User: The target is the thiosulfate sulfurtransferase GlpE from Gammaproteobacteria.

Target sequence: MSNWTHITADELLPNITEWNIVDIRDGNAFSQGHIPGAFHLTNDNVYDYIHKHDFTTPLVVVCYVGNSSRGAAEVLSNSGFENVYSLDGGMSFWRSAHPNIIEFQDD

Starting nanobody, numbered sequentially along the chain: QVQLVESGGGLVQAGGSLRLSCAASGIFSGYNSAAWYRQDPGKQRALVARIGSGGRTGYDDSVKGRFTISRDNAKNTVHLQMNSLKPEDTAVYYCNAVNLFEGLNYWGQGTQVTVSS

Co-folded model of the target and the binder:
């Protein structure tokens, strides 16, 4: 049973500094641009993320185009997160809708 | 059709050791991550130990130094070595496995660990 829901890029935008955002794309895709403040979530660090984060804060899952983030959202919802969203259109649509609101991992 | 099966629980005196095992009855592809949770009566499950797909481990502070999680990818098994057991370790212990990319989240049926004083 799914306890996650959809969110659009425009709905997410005003909340990006207060909500938690996880990006499940590969490391190269993450480095080449992600939503500001997004955490790169992997099968290697997922339990650390669950252990360290408040389940009551809304959590948005981002993938490439919005498909695999649905399954990941279900996993996270079933792990205890109370308000989980999958970003419609993924990072592909975010770049189109908000091209100037992108963070890079190069320092 | 994947079924996680826990074993190794039981009754043990304080100061003793137990080794819990978790095996898939179906097929685990690689890159899954795994964890052990425990549940005290009347409480929610709490994460005790975890091991990521790349081997990253982590522990709740209450068990750090006493419990060790390990995995054998070839046998599709995960273990929890519990040493220096205390009565407060008494709980039902659950194995959990996830794969974010496949959307998989599996739980075992639980195994009782009882530590007598």
């Amino acid at each position: 049973m799914s306890n996650w829901t959809h969110i659009t890029a425009d709905e997410l935008l005003p909340n990006i500094t207060e909500w938690n955002i996880v990006d499940i794309r590969d490391g190269n895709a993450f480095s080449q641009g992600h939503i500001p403040g997004a955490f790169h979530l992997t099968n290697d660090n997922v339990y650390d993320y669950i252990h360290k984060h408040d389940f009551t804060t809304p959590l948005v899952v981002v993938c490439y185009v919005g498909n695999s983030s649905r399954g990941a959202a279900e996993v996270l919802s079933n792990s205890g997160f109370e308000n989980v969203y999958s970003l419609d259109g993924g990072m592909s649509f975010w770049r189109s809708a908000h091209p100037n609101i992108i963070e890079f991992q190069d320092d | 059709q994947v079924q996680l099966v826990e074993s190794g629980g039981g009754l043990v005196q304080a100061g003793g050791s137990l080794r819990l095992s978790c095996a898939a009855s179906g097929i685990f592809s690689g890159y899954n991550s795994a964890a052990w949770y425990r549940q005290d009566p009347g409480k929610q499950r709490a994460l005790v130990a975890r091991i990521g797909s790349g081997g990253r481990t982590g522990y709740d502070d209450s068990v750090k130094g006493r419990f060790t999680i390990s995995r054998d990818n070839a046998k599709n098994t995960v273990h929890l070595q519990m040493n220096s057991l205390k009565p407060e370790d008494t709980a039902v212990y659950y194995c959990n496995a996830v794969n974010l990319f496949e959307g998989l989240n599996y739980w075992g049926q639980g195994t009782q660990v009882t530590v007598s004083s």

Reply: All structures and binding effects here are model predictions, not experimental findings.

User: What do Asn96Gln and Val98Tyr do in the nanobody's CDR3?

Reply: The mutant is far less likely to bind, by the model, so the start remains the reference. Originally, Asn96 hydrogen-bonds to the target's Tyr47, and Val98 lies against Tyr47 and Val75. The mutant cannot be placed reliably, perhaps because the larger side chains crowd this spot.

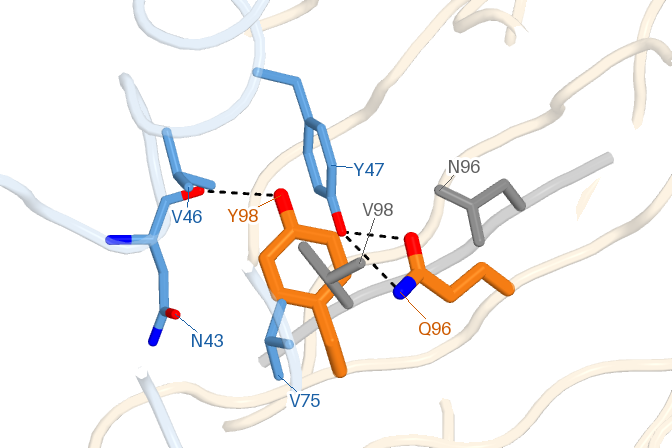
Asn96Gln and Val98Tyr near target Asn43, Val46, Tyr47 and Val75, with old side chains gray, new ones orange and target residues blue. Dashes in these pictures mark polar contacts in a single prediction; the text follows the consensus of the predictions, so the two can differ.

User: What about Tyr31Val with Asn105Phe?

Reply: The modelled interface improves, making this the reference. In CDR3, Asn105 only grazes the target's Val75, Asn78 and Ser79, whereas phenylalanine packs against all three. That added coverage may outweigh the loss of CDR1 residue 31's backbone hydrogen bond to target Asn43.

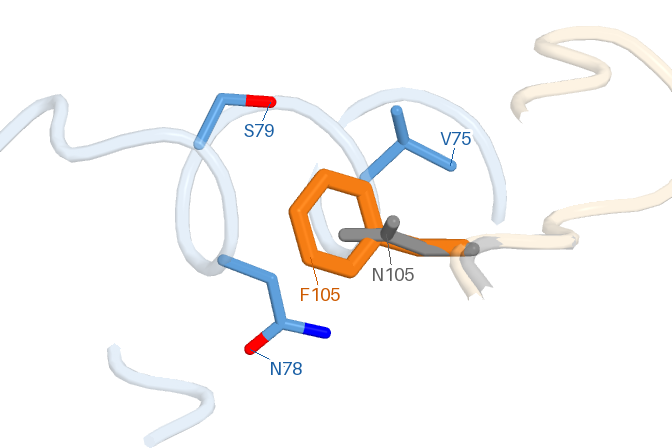
Asn105Phe beside target Val75, Asn78 and Ser79.

User: And Ile51Val with Gly103Asp?

Reply: Predicted binding is about the same, so neither is kept. CDR2 position 51 has no lasting target contact either way. Asp103 reaches the target's Glu74, but pairs like charges, and the binder's Val98 loses contact with target Val75.

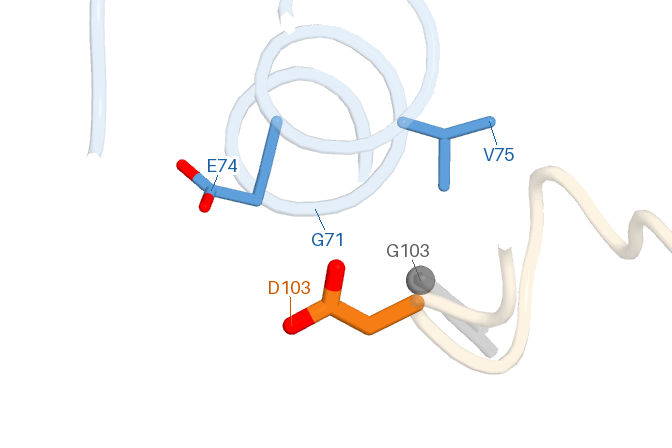
Gly103Asp near target Gly71, Glu74 and Val75.

User: How do Gly54Ser and Leu100Ile fare?

Reply: This mutant is predicted to bind more tightly and becomes the reference. Ser54 adds a hydrogen bond to the target's Asp44, a natural partner for a hydroxyl, although neighboring CDR2 backbone bonds disappear. Ile100 retains most of leucine's packing, including target Leu41, Val46 and Val75, and gains a backbone bond to Ala72. Either replacement could be responsible.

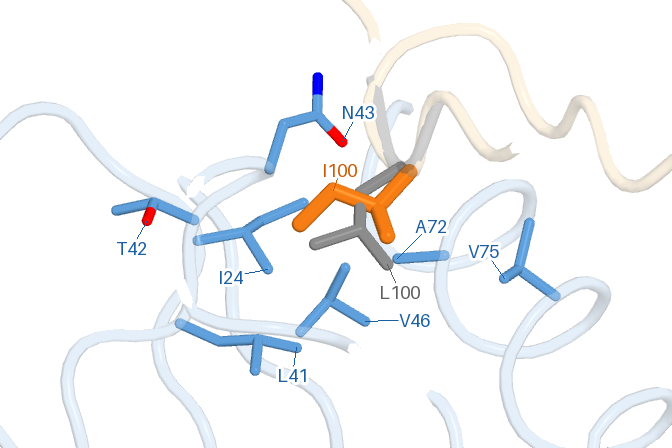
Leu100Ile among target Leu41, Val46, Ala72 and Val75.

User: What happens with Val98Leu, Phe101Tyr and Leu104Val?

Reply: The modelled interface is no better or worse, and the reference stays. Leu98 adds the target's Val46 to its Tyr47 contact, while Tyr101 keeps target Asn43 but loses Ile24. Position 104 only brushes target Val75 with either side chain.

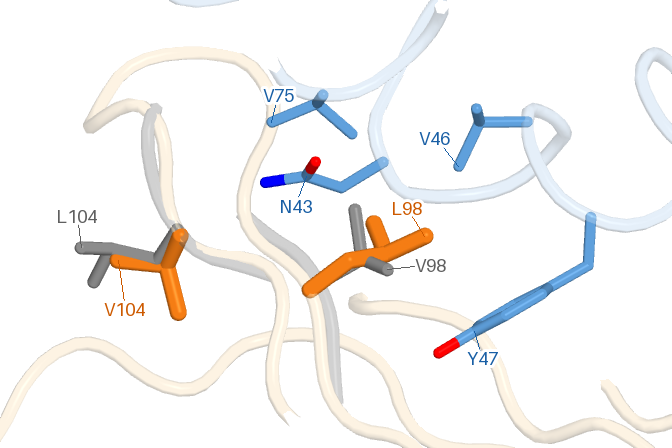
Val98Leu and Leu104Val near target Val46, Tyr47 and Val75.

User: And Ser33Leu, Asn96Met and Ala97Tyr?

Reply: They are predicted to diminish binding sharply and are dropped. In the reference, Ser33 hydrogen-bonds to the backbone of target Asn43, Asn96 bonds to target Tyr47, and Ala97 skims that ring. No credible pose emerges, plausibly because bulk replaces small residues and polar side chains are lost.

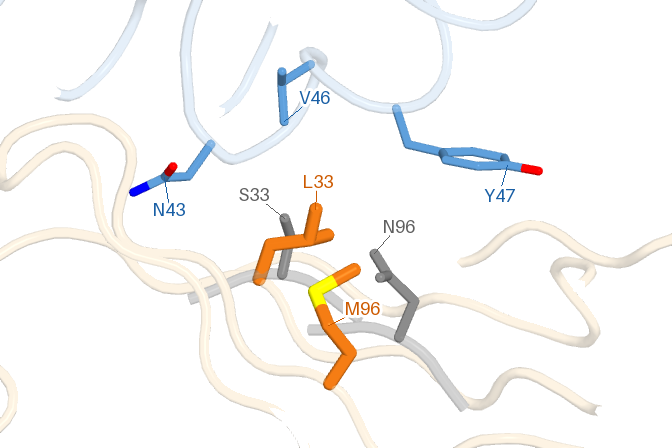
Ser33Leu and Asn96Met near target Asn43, Val46 and Tyr47.

User: What about Arg50Tyr, Phe101Leu and Gly103Asp?

Reply: Predicted binding holds level, leaving the reference in place. Tyr50 trades arginine's salt bridge with the target's Asp48 for a hydrogen bond and packing on Asp48 and His51, which may compensate. Leu101 keeps target Ile24 but loses Asn43, and Asp103 rests against target Gly71.

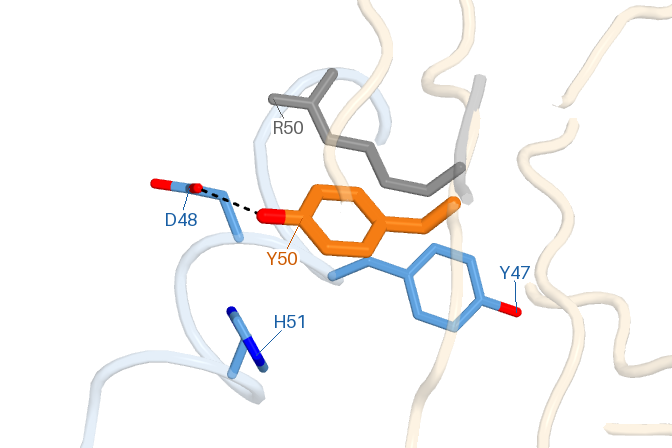
Arg50Tyr beside target Tyr47, Asp48 and His51.

User: Do Ala34Gly and Ser53Arg change anything?

Reply: The model sees little difference, so they are not retained. Position 34 remains at the fringe of the target's Tyr47. Arg53 loses serine's packing on target Asn43 and keeps the backbone bond to Asp44 without forming a salt bridge.

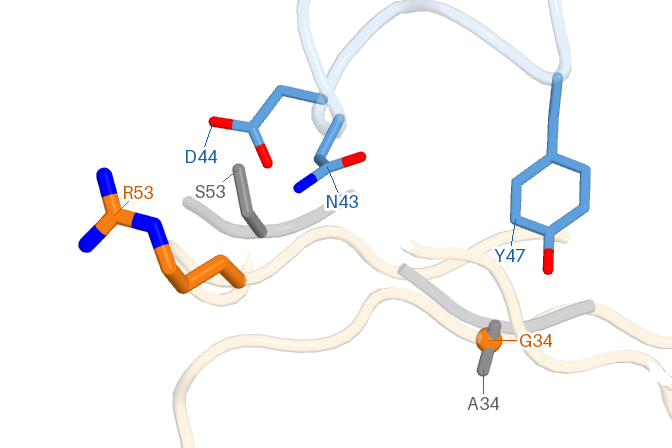
Ser53Arg and Ala34Gly near target Asn43, Asp44 and Tyr47.

User: How about Ala34Met, Phe101Tyr and Gly103Val?

Reply: This mutant is more likely to bind, by the model, and is now the reference. Val103 packs against the target's Gly71 and Glu74, covering helix surface that glycine hardly reaches, without aspartate's charge. Met34 still only skims target Tyr47, and Tyr101 again gives up Ile24. The binder's Ser33 and Val98 gain backbone bonds to Tyr47, while Ile100 loses target Ala72. Valine's packing is a plausible contributor, but no mutant isolates it.

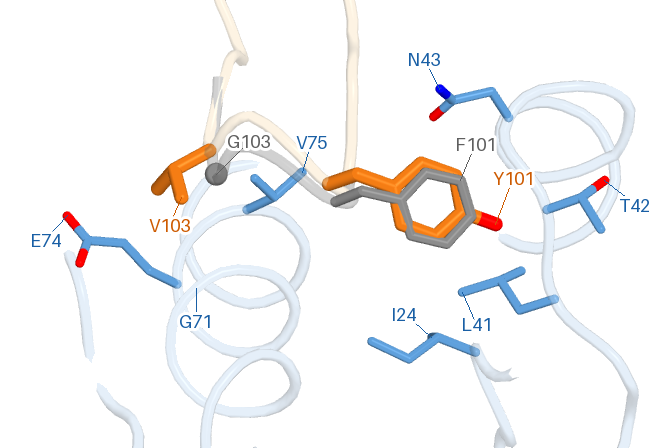
Phe101Tyr and Gly103Val near target Ile24, Asn43, Gly71 and Glu74.

User: What do Ser54Gly and Asn99Lys do?

Reply: The modelled interface deteriorates severely, so the reference stands. The replacements remove Ser54's hydroxyl, which bonds to target Asp44, and Asn99's amide, which bonds to target Asn43, and the pose becomes uncertain. Earlier designs accommodate Gly54, making the long, charged lysine the likelier cause.

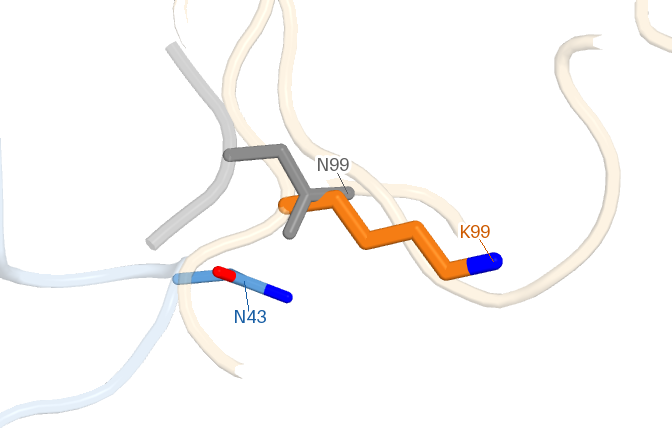
Asn99Lys beside target Asn43.

User: And Ala35Leu with Val98Ala?

Reply: The mutant is predicted to bind much more weakly and is discarded. Ala35 and Val98 both lie against the target's Tyr47, with Val98 also touching Val46. The model finds no dependable pose; leucine may crowd the ring while alanine leaves a gap.

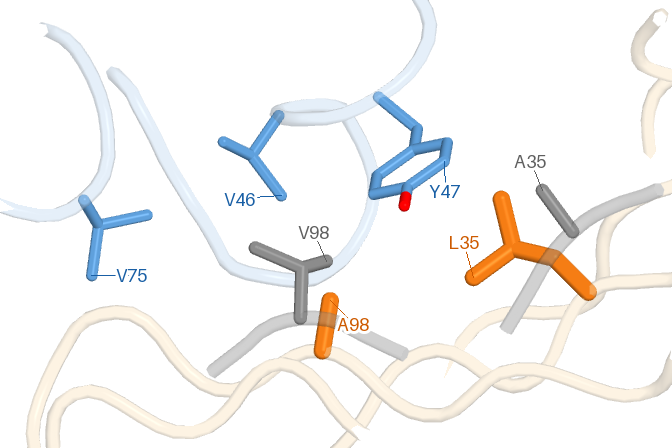
Val98Ala and Ala35Leu near target Val46, Tyr47 and Val75.

User: What about Val98His with Phe105Leu?

Reply: Binding becomes far less likely, by the model, and the reference stays. Histidine puts a polar ring where valine meets the target's Val46 and Tyr47, and leucine removes the flat ring covering target Val75, Asn78 and Ser79. Either could explain the lack of a reliable pose.

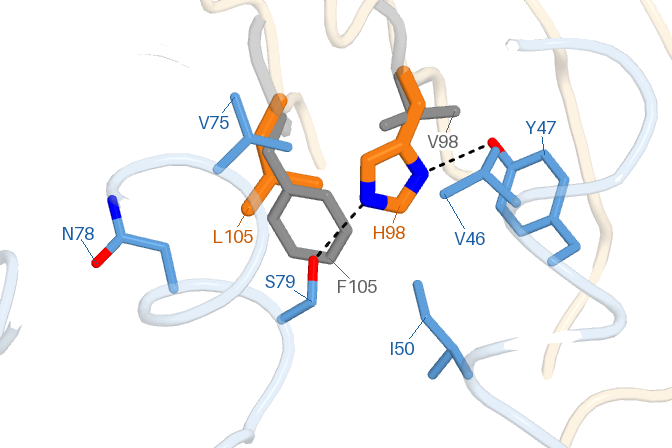
Val98His and Phe105Leu near target Val46, Tyr47, Val75, Asn78 and Ser79.

User: How do Ser54Arg and Phe105His compare?

Reply: They are predicted to diminish binding greatly, so both are dropped. Arg54 trades serine's side-chain hydrogen bond to target Asp44 for packing, with no salt bridge. His105 still touches the target's Asn78 and Ser79 but loses Val75, suggesting that a nonpolar ring suits this patch better.

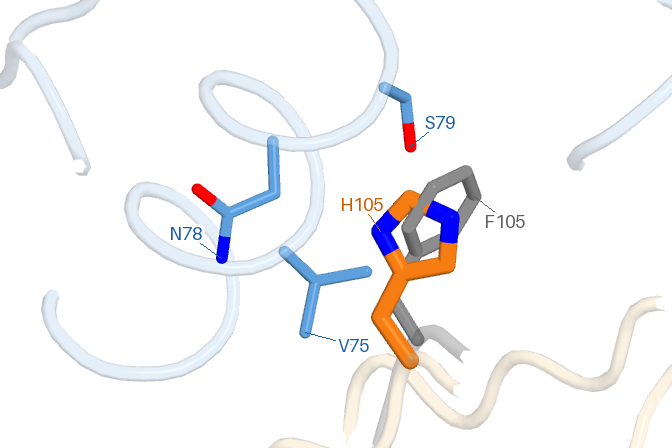
Phe105His beside target Val75, Asn78 and Ser79.

User: And Ser54Arg with Arg50Asn?

Reply: The modelled interface deteriorates, though less drastically, and the reference is retained. Asn50 still meets the target's Tyr47 but loses the salt bridge to Asp48, without the substitute contacts tyrosine makes. Arg54 again lacks serine's side-chain bond to target Asp44, so both may contribute.

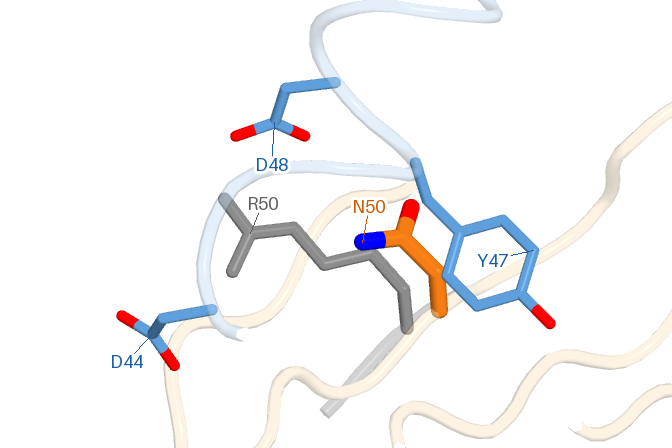
Arg50Asn near target Asp44, Tyr47 and Asp48.

User: What follows from Arg56Val, Tyr101Arg and Leu104Thr?

Reply: The mutant is predicted to bind more weakly and is set aside. Val56 forfeits arginine's salt bridge to the target's Asp48 and its bond to the Asp44 backbone, a plausible cost on this acidic patch. Arg101 swaps packing on target Asn43 for a bond to the Ile24 backbone, while position 104 stays peripheral.

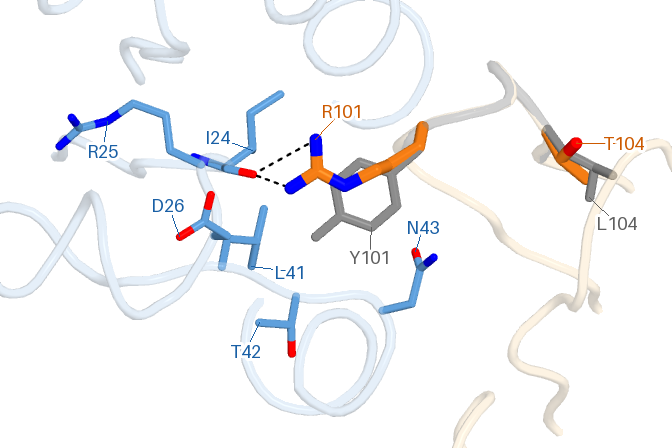
Tyr101Arg and Leu104Thr near target Ile24, Leu41, Thr42 and Asn43.

User: And Ser53Ala with Leu104Phe?

Reply: Predicted binding is essentially unchanged, so the reference stays. Ala53 loses the hydroxyl's bond to target Asp44 but keeps the backbone one. Phe104, like leucine, scarcely reaches target Val75, though the binder's Val103 now packs there.

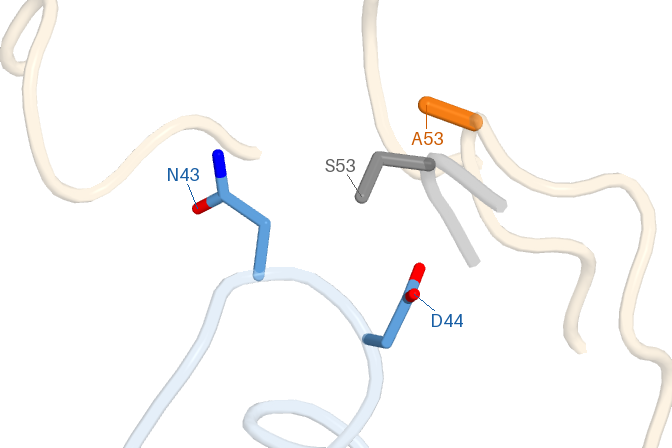
Ser53Ala near target Asn43 and Asp44.

User: Which design is best overall, and what does this target want?

Reply: The best carries Tyr31Val, Ala34Met, Gly54Ser, Leu100Ile, Phe101Tyr, Gly103Val and Asn105Phe. It has a confidently modelled interface and is predicted to bind much more tightly than the start.

Final nanobody: QVQLVESGGGLVQAGGSLRLSCAASGIFSGVNSMAWYRQDPGKQRALVARIGSSGRTGYDDSVKGRFTISRDNAKNTVHLQMNSLKPEDTAVYYCNAVNIYEVLFYWGQGTQVTVSS

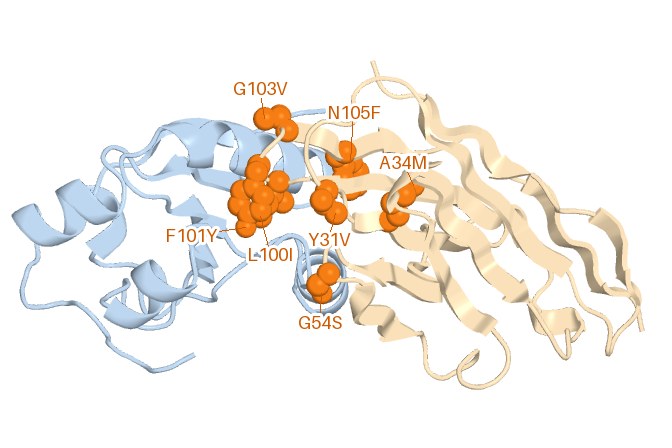
The final complex, with the target pale blue, the binder pale orange and side chains that differ from the start as orange spheres.

The predictions favor a close fit around the target's Tyr47, with small Ser33 and Ala35, hydrogen-bonding Asn96, and valine or leucine at binder position 98. Target Asn43 and Asp44 suit compact polar partners, Asn99 and Ser54, while Asp48 pairs with Arg50 and Arg56, with tyrosine tolerated at 50. CDR3 supplies nonpolar cover: Ile100 against target Leu41 and Val46, Val103 against Gly71 and Glu74, and Phe105 over Val75, Asn78 and Ser79. Binder positions 34, 53 and 104 appear permissive.

Because the replacements come in groups, the cautions are inferences. The predictions disfavor added bulk at binder positions 33, 35, 96 and 97, a ring or alanine at 98, lysine at 99, arginine at 54, histidine or leucine at 105, and giving up a salt bridge to target Asp48 without compensating contacts.